The target was an anti-sigma factor antagonist from Chloracidobacterium, or possibly one domain of it, and the binder was a nanobody, numbered here sequentially along its chain rather than by an antibody scheme.

Target sequence: MTITERTKDGIAILELQGSILLGNGDTLLREHVSRLLAQGSRGVVFNLAGVPYVDSSGLGEIVRAMTSIKRAGGRLKLASPSRRLVDILNITKLSSILETYDTEEAAVASFQAAS

Starting nanobody: DVQLQASGGGSVQAGGSLRLSCVASQNIGRFLALGWYRQVPGSQRERVALILGDLPLYAGSVEGRFTISRDNAKNSIYLQMNNLKPEDSAVYYCRALSLGSYWGQGTQVTVSS

Modelled complex:
Amino acid sequence: MTITERTKDGIAILELQGSILLGNGDTLLREHVSRLLAQGSRGVVFNLAGVPYVDSSGLGEIVRAMTSIKRAGGRLKLASPSRRLVDILNITKLSSILETYDTEEAAVASFQAAS
Amino acid sequence: DVQLQASGGGSVQAGGSLRLSCVASQNIGRFLALGWYRQVPGSQRERVALILGDLPLYAGSVEGRFTISRDNAKNSIYLQMNNLKPEDSAVYYCRALSLGSYWGQGTQVTVSS
């Protein structure tokens, strides 16, 4: 898994590429989130368009990131999740704490609409 | 098919402890999520605790009192329940989630004041 950092309209974007599978992306994602929070970022989007599959470790890392960002007073939003990931979030009842959007653009715009 | 066998329920006074166990018929390392849910009559099953990879996640009402764990060698997941309260009384269900969702048989926990 690879991660590209971008900024759009004051929102930090982590573009994830590849499958979030056992043990290979967890440290990398944590390091990126830690750095964004240390820099003062509070609006964060994970762009999941390049992520076809997520295992238990990957899902745990997404929830860990959401918890860390929320504790710092921010919000994490997910963009372009696979249909399978959306189904998993619904079945586990994690959809109530993880906001998803069809596109990165919609996710970024949602921070502005919240006033 | 995955079969889950839950056990360890019972009656206990408030402030007491119980340990729930759930044994799977297959390797639990393959599941996306493992956890415990509970249900009181007339309500939907509510999430109590999940393991997502190495991350435990707890409902706010049990955080600090309950601990979820797993033992891959025994194909088992556990829920250690400490400082039990009457509102913790429910039927507890273990769950394993992959492409399908598998539930154990319920085990009753009754906490008397």
């Amino acid at each position: 898994m690879t991660i590209t950092e971008r900024t759009k309209d004051g929102i930090a974007i982590l573009e994830l590429q590849g499958s979030i599978l056992l043990g290979n992306g967890d440290t990398l994602l944590r390091e990126h989130v830690s750095r964004l929070l240390a820099q003062g970022s509070r609006g964060v989007v994970f762009n999941l368009a390049g992520v076809p599959y997520v295992d238990s470790s990957g899902l745990g890392e997404i929830v860990r990131a959401m918890t860390s960002i929320k504790r710092a007073g921010g919000r994490l939003k997910l963009a372009s999740p696979s249909r399978r990931l959306v189904d998993i979030l619904n079945i586990t009842k994690l959809s109530s704490i993880l906001e998803t959007y069809d596109t990165e653009e919609a996710a970024v715009a949602s921070f502005q609409a919240a006033s | 098919d995955v079969q889950l066998q839950a056990s360890g329920g019972g009656s206990v006074q408030a402030g007491g402890s119980l340990r729930l166990s759930c044994v799977a018929s297959q390797n639990i390392g393959r599941f996306l999520a493992l956890g415990w849910y509970r249900q009181v009559p007339g309500s939907q099953r509510e999430r109590v605790a999940l393991i997502l990879g190495d991350l435990p996640l707890y409902a706010g009402s049990v955080e600090g009192r309950f601990t979820i764990s797993r033992d891959n060698a025994k194909n088992s997941i556990y829920l250690q329940m400490n400082n039990l309260k009457p509102e913790d009384s429910a039927v507890y269900y273990c769950r394993a989630l992959s492409l399908g969702s598998y539930w154990g048989q319920g085990t009753q926990v009754t906490v008397s004041s």

The site was mostly helical and drew on two stretches of the target, one from V54 to T67 and the other from R84 to I97, with V54, D55 and K93 lying in loops. All structures and binding effects described here were computed, and only experiments could confirm them. Each variant carried a single swap in the nanobody and was compared with the template, meaning the best design up to that point. The first template was the starting nanobody, which could not be placed on the target with any confidence.

The L97N variant, modelled with the target, was seemingly no different as a binder. The swap replaced a hydrophobic CDR3 side chain with a polar amide of similar size. Neither version settled into a reliable pose, so there were no contacts to compare, and the starting design remained the template.

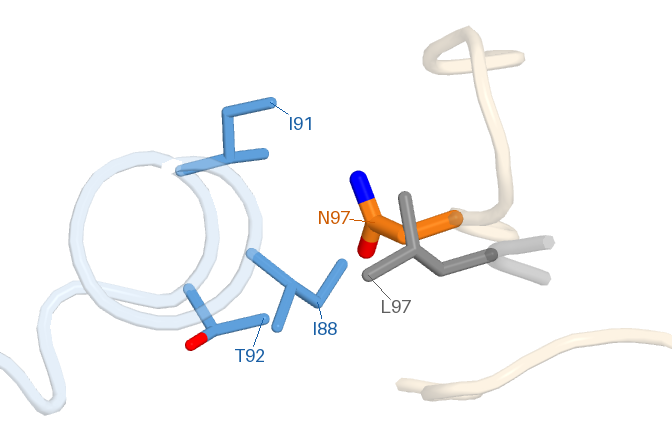
Close-up of L97N with target residues I88, I91 and T92, showing the old side chain in gray, the new one in orange and the target's residues in blue. Dashes in these pictures mark polar contacts in a single prediction; only those that persist from model to model count as bonds in the text.

With L57I installed in CDR2, the nanobody was predicted to be an equivalent binder. Isoleucine kept the size and hydrophobicity of leucine and only moved the branch closer to the backbone. The placement on the target stayed uncertain, and the swap was not kept.

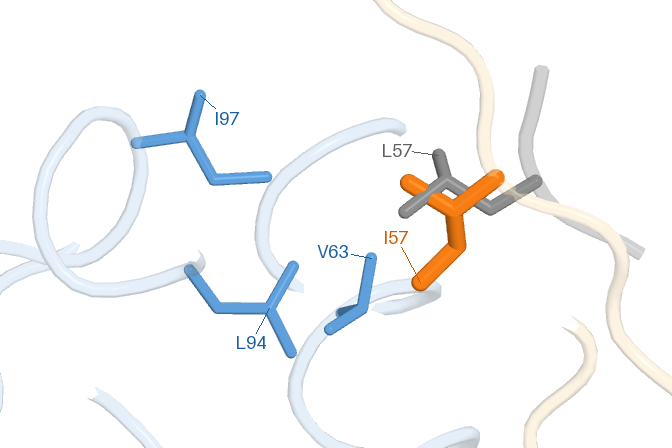
Close-up of L57I with target residues V63, L94 and I97.

With L99I applied in CDR3, predicted binding was maintained. This was the same conservative exchange in a different loop, and again neither design had a dependable binding mode to interpret. The template was unchanged.

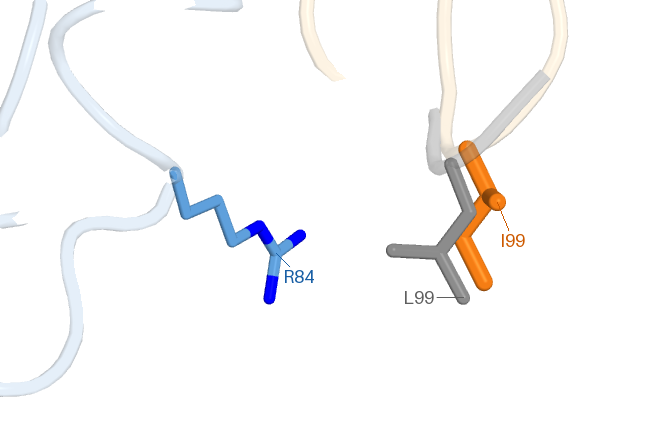
Close-up of L99I with target residue R84.

Following L57G, the nanobody was expected to bind less tightly than the template. Glycine removed the CDR2 side chain altogether and gave the backbone more freedom. Without a trustworthy pose for either design I could not point to a lost contact, but since isoleucine had been tolerated, hydrophobic bulk at this position plausibly mattered. The leucine stayed.

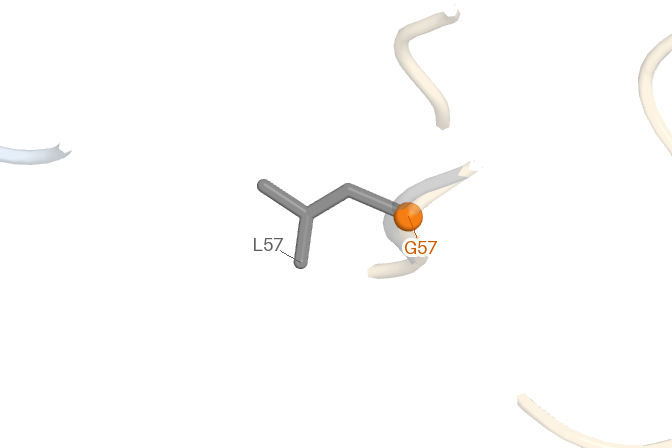
Close-up of L57G, with the old binder laid onto the new pose and no target residue close enough to be drawn.

L99A left the nanobody likely on par with the template in predicted binding. The leucine had offered no reliable pose to inspect, and the alanine made no consistent contact with the target. With leucine, isoleucine and alanine all faring alike, this CDR3 side chain appeared to contribute little in the starting design, which remained the template.

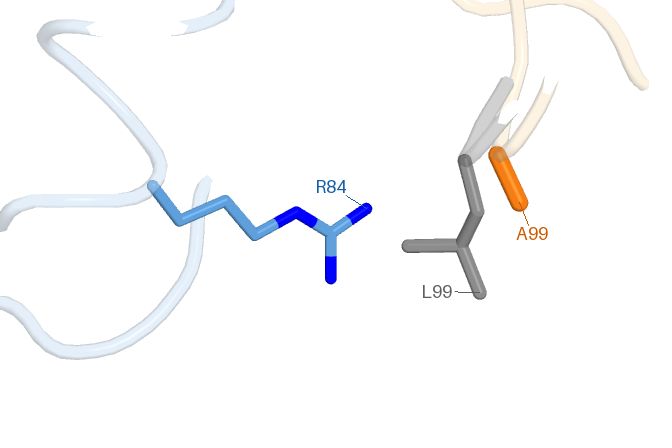
Close-up of L99A with target residue R84.

The L50N variant came out of the modelling as an apparently weaker binder. It put a polar amide in place of a leucine at the start of CDR2. Both complexes were too uncertain for contacts to explain the result, although a loss of hydrophobic surface was a reasonable suspicion. The swap was dropped.

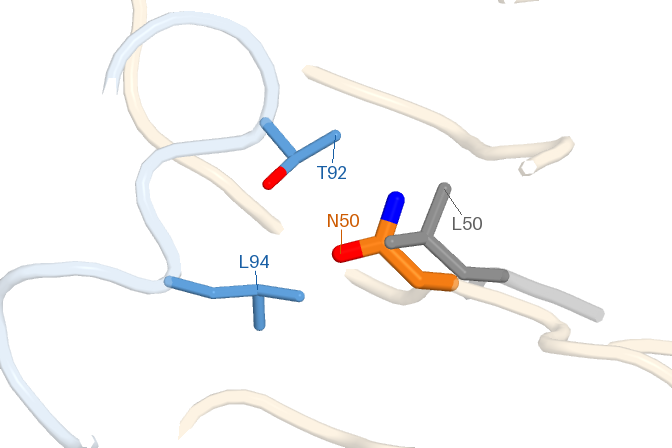
Close-up of L50N with target residues T92 and L94.

With A33V in CDR1, the nanobody was predicted to be a far superior binder. Where the alanine design had no well-defined position on the target, this one did, and the new valine packed against the target's T92. Valine adds two methyl groups in a compact, fairly rigid shape that suits the methyl-bearing side of a threonine. My reading was that it filled a small space that alanine left open, and so helped the surrounding loops settle on one binding mode. A33V became the template.

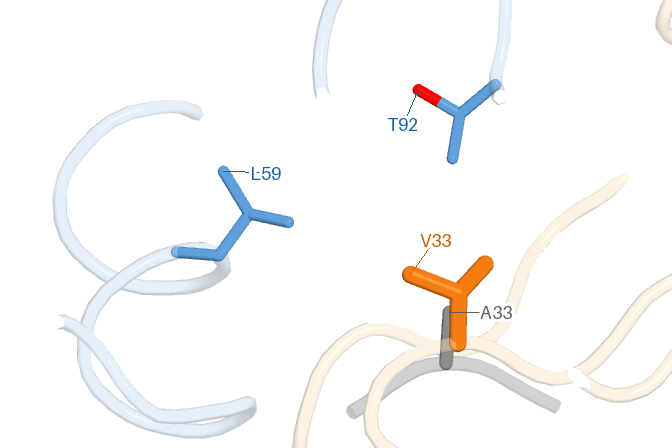
Close-up of A33V with target residues L59 and T92.

With L97G applied to this new template, computed binding was sharply reduced. The CDR3 leucine had only grazed the target's I88, I91 and T92, yet with glycine the complex no longer had a reliable pose. Such light contacts hardly accounted for so large a drop, so the side chain may also have supported the shape of CDR3, which glycine would loosen. The earlier indifference to asparagine said little against this, since that design had no defined pose to lose. L97G was discarded.

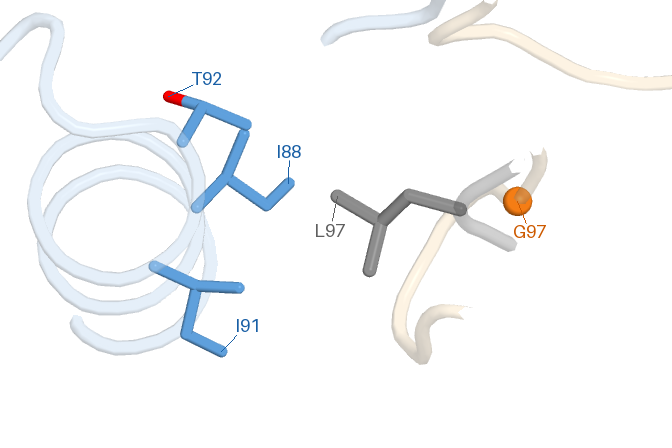
Close-up of L97G, laid onto the earlier design's pose, with target residues I88, I91 and T92.

Following V33H, the nanobody was expected to bind much less tightly. The valine had rested against the target's T92, whereas with histidine the placement of the whole binder became uncertain again. An imidazole ring is larger, flatter and more polar, and probably could not be accommodated in the same space. Taken with alanine, this suggested a narrow size window at this CDR1 position, and the template kept its valine.

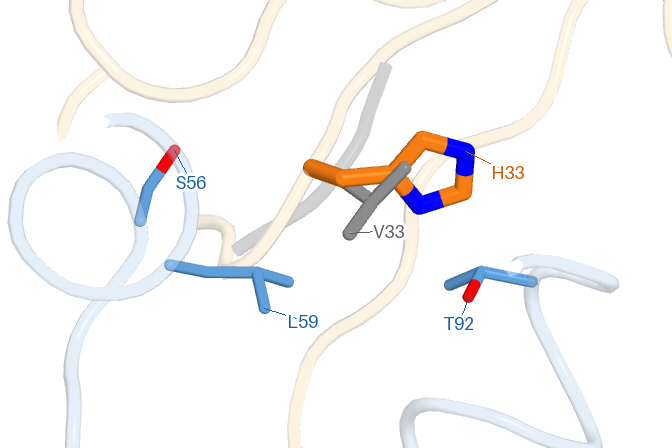
Close-up of V33H with target residues S56, L59 and T92.

L97V gave what was likely a better binder than the template, going by the prediction. The leucine's glancing contacts with the target's I88, I91 and T92 gave way to proper packing of the valine on T92. Elsewhere, the binder's L52 picked up the target's L94, while framework residue R47 stopped packing on it. A shorter, beta-branched side chain presumably sat more snugly against the threonine, while still giving CDR3 the support that glycine could not. The binder now met T92 with valines from both CDR1 and CDR3, and A33V/L97V became the template.

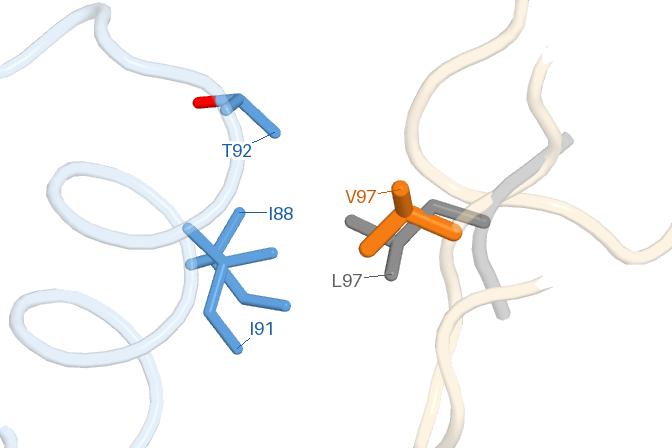
Close-up of L97V with target residues I88, I91 and T92.

The L32F variant was seemingly a weaker binder in the modelled complex. The CDR1 leucine had packed on the target's D55, S56 and I88, and phenylalanine kept these and also reached L59. The binder's R47 regained its packing on the target's L94 too, but V97 lost its hold on T92. The bulkier ring may have nudged the nanobody enough to spoil that fit, in which case the added contacts were a poor trade. The swap was not carried forward.

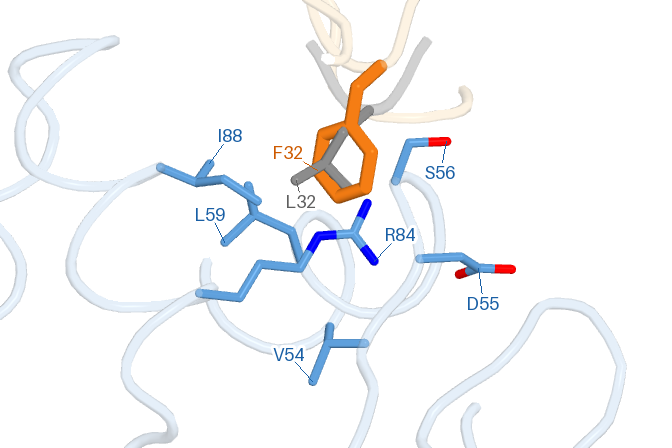
Close-up of L32F with target residues V54, D55, S56, L59, R84 and I88.

With L55Y installed in CDR2, the nanobody was predicted to be a superior binder. The leucine had lain against the target's G60, V63 and R64, and tyrosine preserved that packing while adding a hydrogen bond to T67, although the binder's L52 gave up its contact with the target's L94. These residues run along one face of a helix, where the glycine leaves a flat spot well suited to a ring. Tyrosine could apparently cover that spot and still reach a polar partner a turn further on, which leucine had no means of bonding to. The template became A33V/L55Y/L97V.

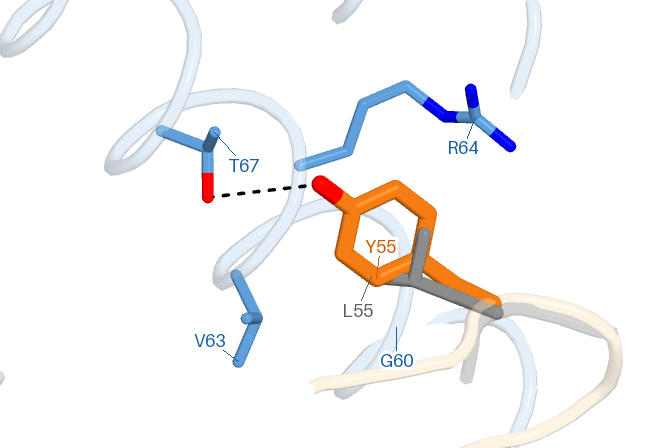
Close-up of L55Y with target residues G60, V63, R64 and T67.

With V33P applied, binding was reduced in the prediction. Proline retained the valine's packing on the target's T92 and added S56, and the backbone of the binder's G53 gained a hydrogen bond to S56. Next door, however, the binder's L32 came away from the target's D55, S56 and L59. Proline is close to valine in size, so the likelier problem was its constrained backbone, which may have reshaped CDR1 and displaced the neighbouring leucine. Valine was retained.

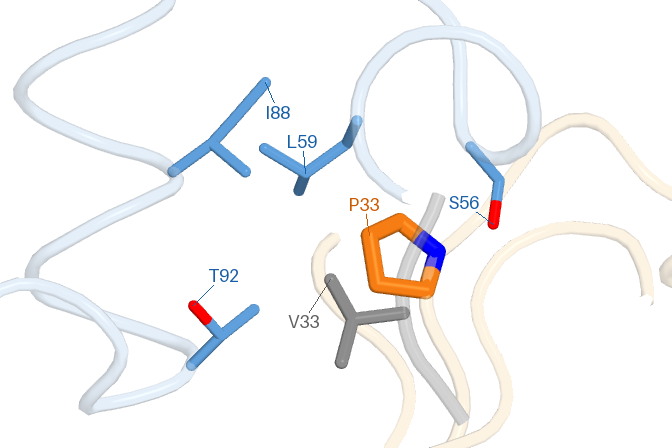
Close-up of V33P with target residues S56, L59, I88 and T92.

Following L57M, the nanobody was expected to bind the target less tightly. The CDR2 leucine had packed on the target's V63 and I97. Methionine kept V63 but exchanged I97 for L94, and the hydrogen bond from the binder's R47 to the target's S96 disappeared. Along with the earlier neutral result for isoleucine and the loss with glycine, this suggested that the position preferred a branched aliphatic group, with hydrophobicity alone not being enough. The template stood.

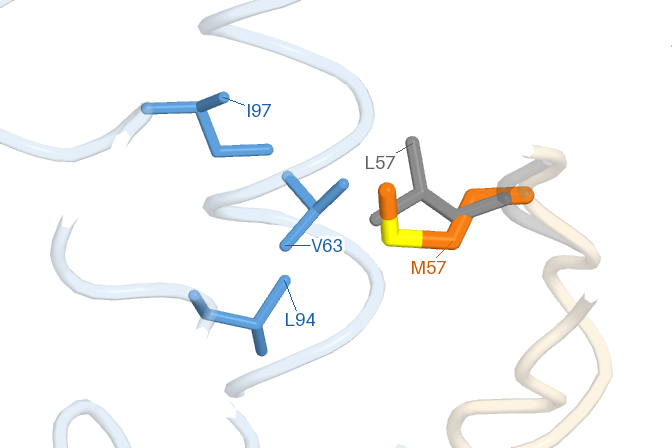
Close-up of L57M with target residues V63, L94 and I97.

L52R produced what was likely a far poorer binder than the template in the calculation. This CDR2 leucine had sat on the target's L59, G60 and V63, and with arginine no credible pose remained. That patch is nonpolar and offers no acidic partner, so a long, charged side chain would probably have had to shed its water without compensation or push the surfaces apart. The swap was rejected.

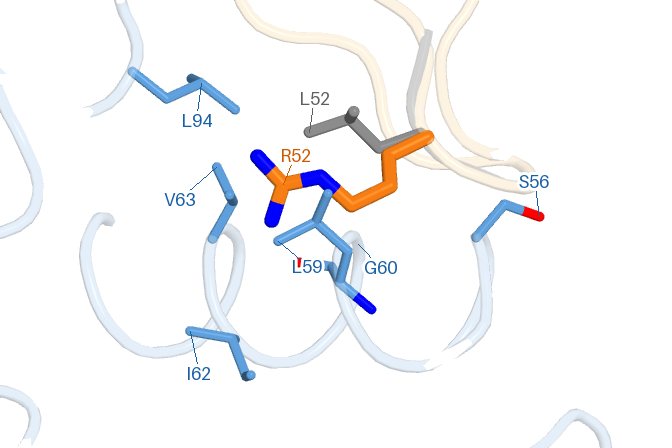
Close-up of L52R, laid onto the earlier design's pose, with target residues S56, L59, G60, I62, V63 and L94.

The L50T variant, modelled in complex with the target, appeared to be a weaker binder. The CDR2 leucine had packed on the target's L94, which the shorter threonine only brushed. The binder's R47 now leaned on L94 but lost its hydrogen bond to the target's S96. Asparagine had also been unfavourable here, so both results pointed to a need for a nonpolar side chain long enough to reach L94. The leucine was kept.

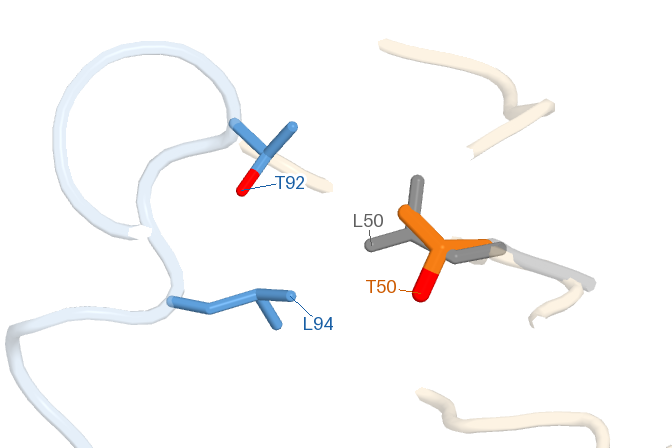
Close-up of L50T with target residues T92 and L94.

The best design overall was A33V/L55Y/L97V, which had a confidently modelled interface and was predicted to bind far better than the starting nanobody.

Final sequence: DVQLQASGGGSVQAGGSLRLSCVASQNIGRFLVLGWYRQVPGSQRERVALILGDYPLYAGSVEGRFTISRDNAKNSIYLQMNNLKPEDSAVYYCRAVSLGSYWGQGTQVTVSS

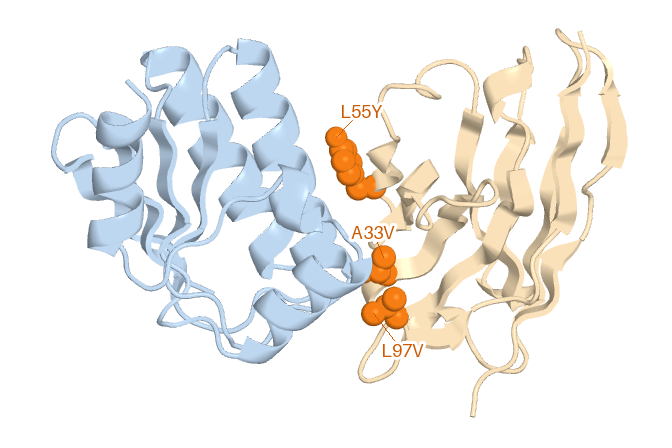
The whole final complex, with the target in pale blue, the binder in pale orange and the side chains that differ from the start as orange spheres.

For this target, the predictions favored a closely fitted, largely hydrophobic surface with hydrogen bonds around it. The target's T92 was best met by compact valines at binder positions 33 and 97. Leucines suited the other nonpolar contacts: the binder's L32 on the target's D55, S56, L59 and I88, its L50 on L94, its L52 on L59, G60 and V63, and its L57 on V63 and I97. At binder position 55 they favored a tyrosine, able to lie along the target's G60, V63 and R64 and bond to T67.

The final model also held polar links that no swap tested directly. In the framework, the binder's Y37 bonded to the backbone of the target's T92, R45 made a backbone hydrogen bond with K93, and R47 bonded to the K93 backbone and to S96. In the loops, the binder's G53 paired backbone to backbone with the target's S56, and its R95 packed on I91 and bonded to that residue's backbone.

On the binder, the predictions argued against charge at 52, short polar side chains at 50, glycine at 57 or 97, methionine at 57, phenylalanine at 32, and alanine, histidine or proline at 33. They favored a new contact when it left the packing on the target's T92 and the neighbouring CDR1 contacts intact.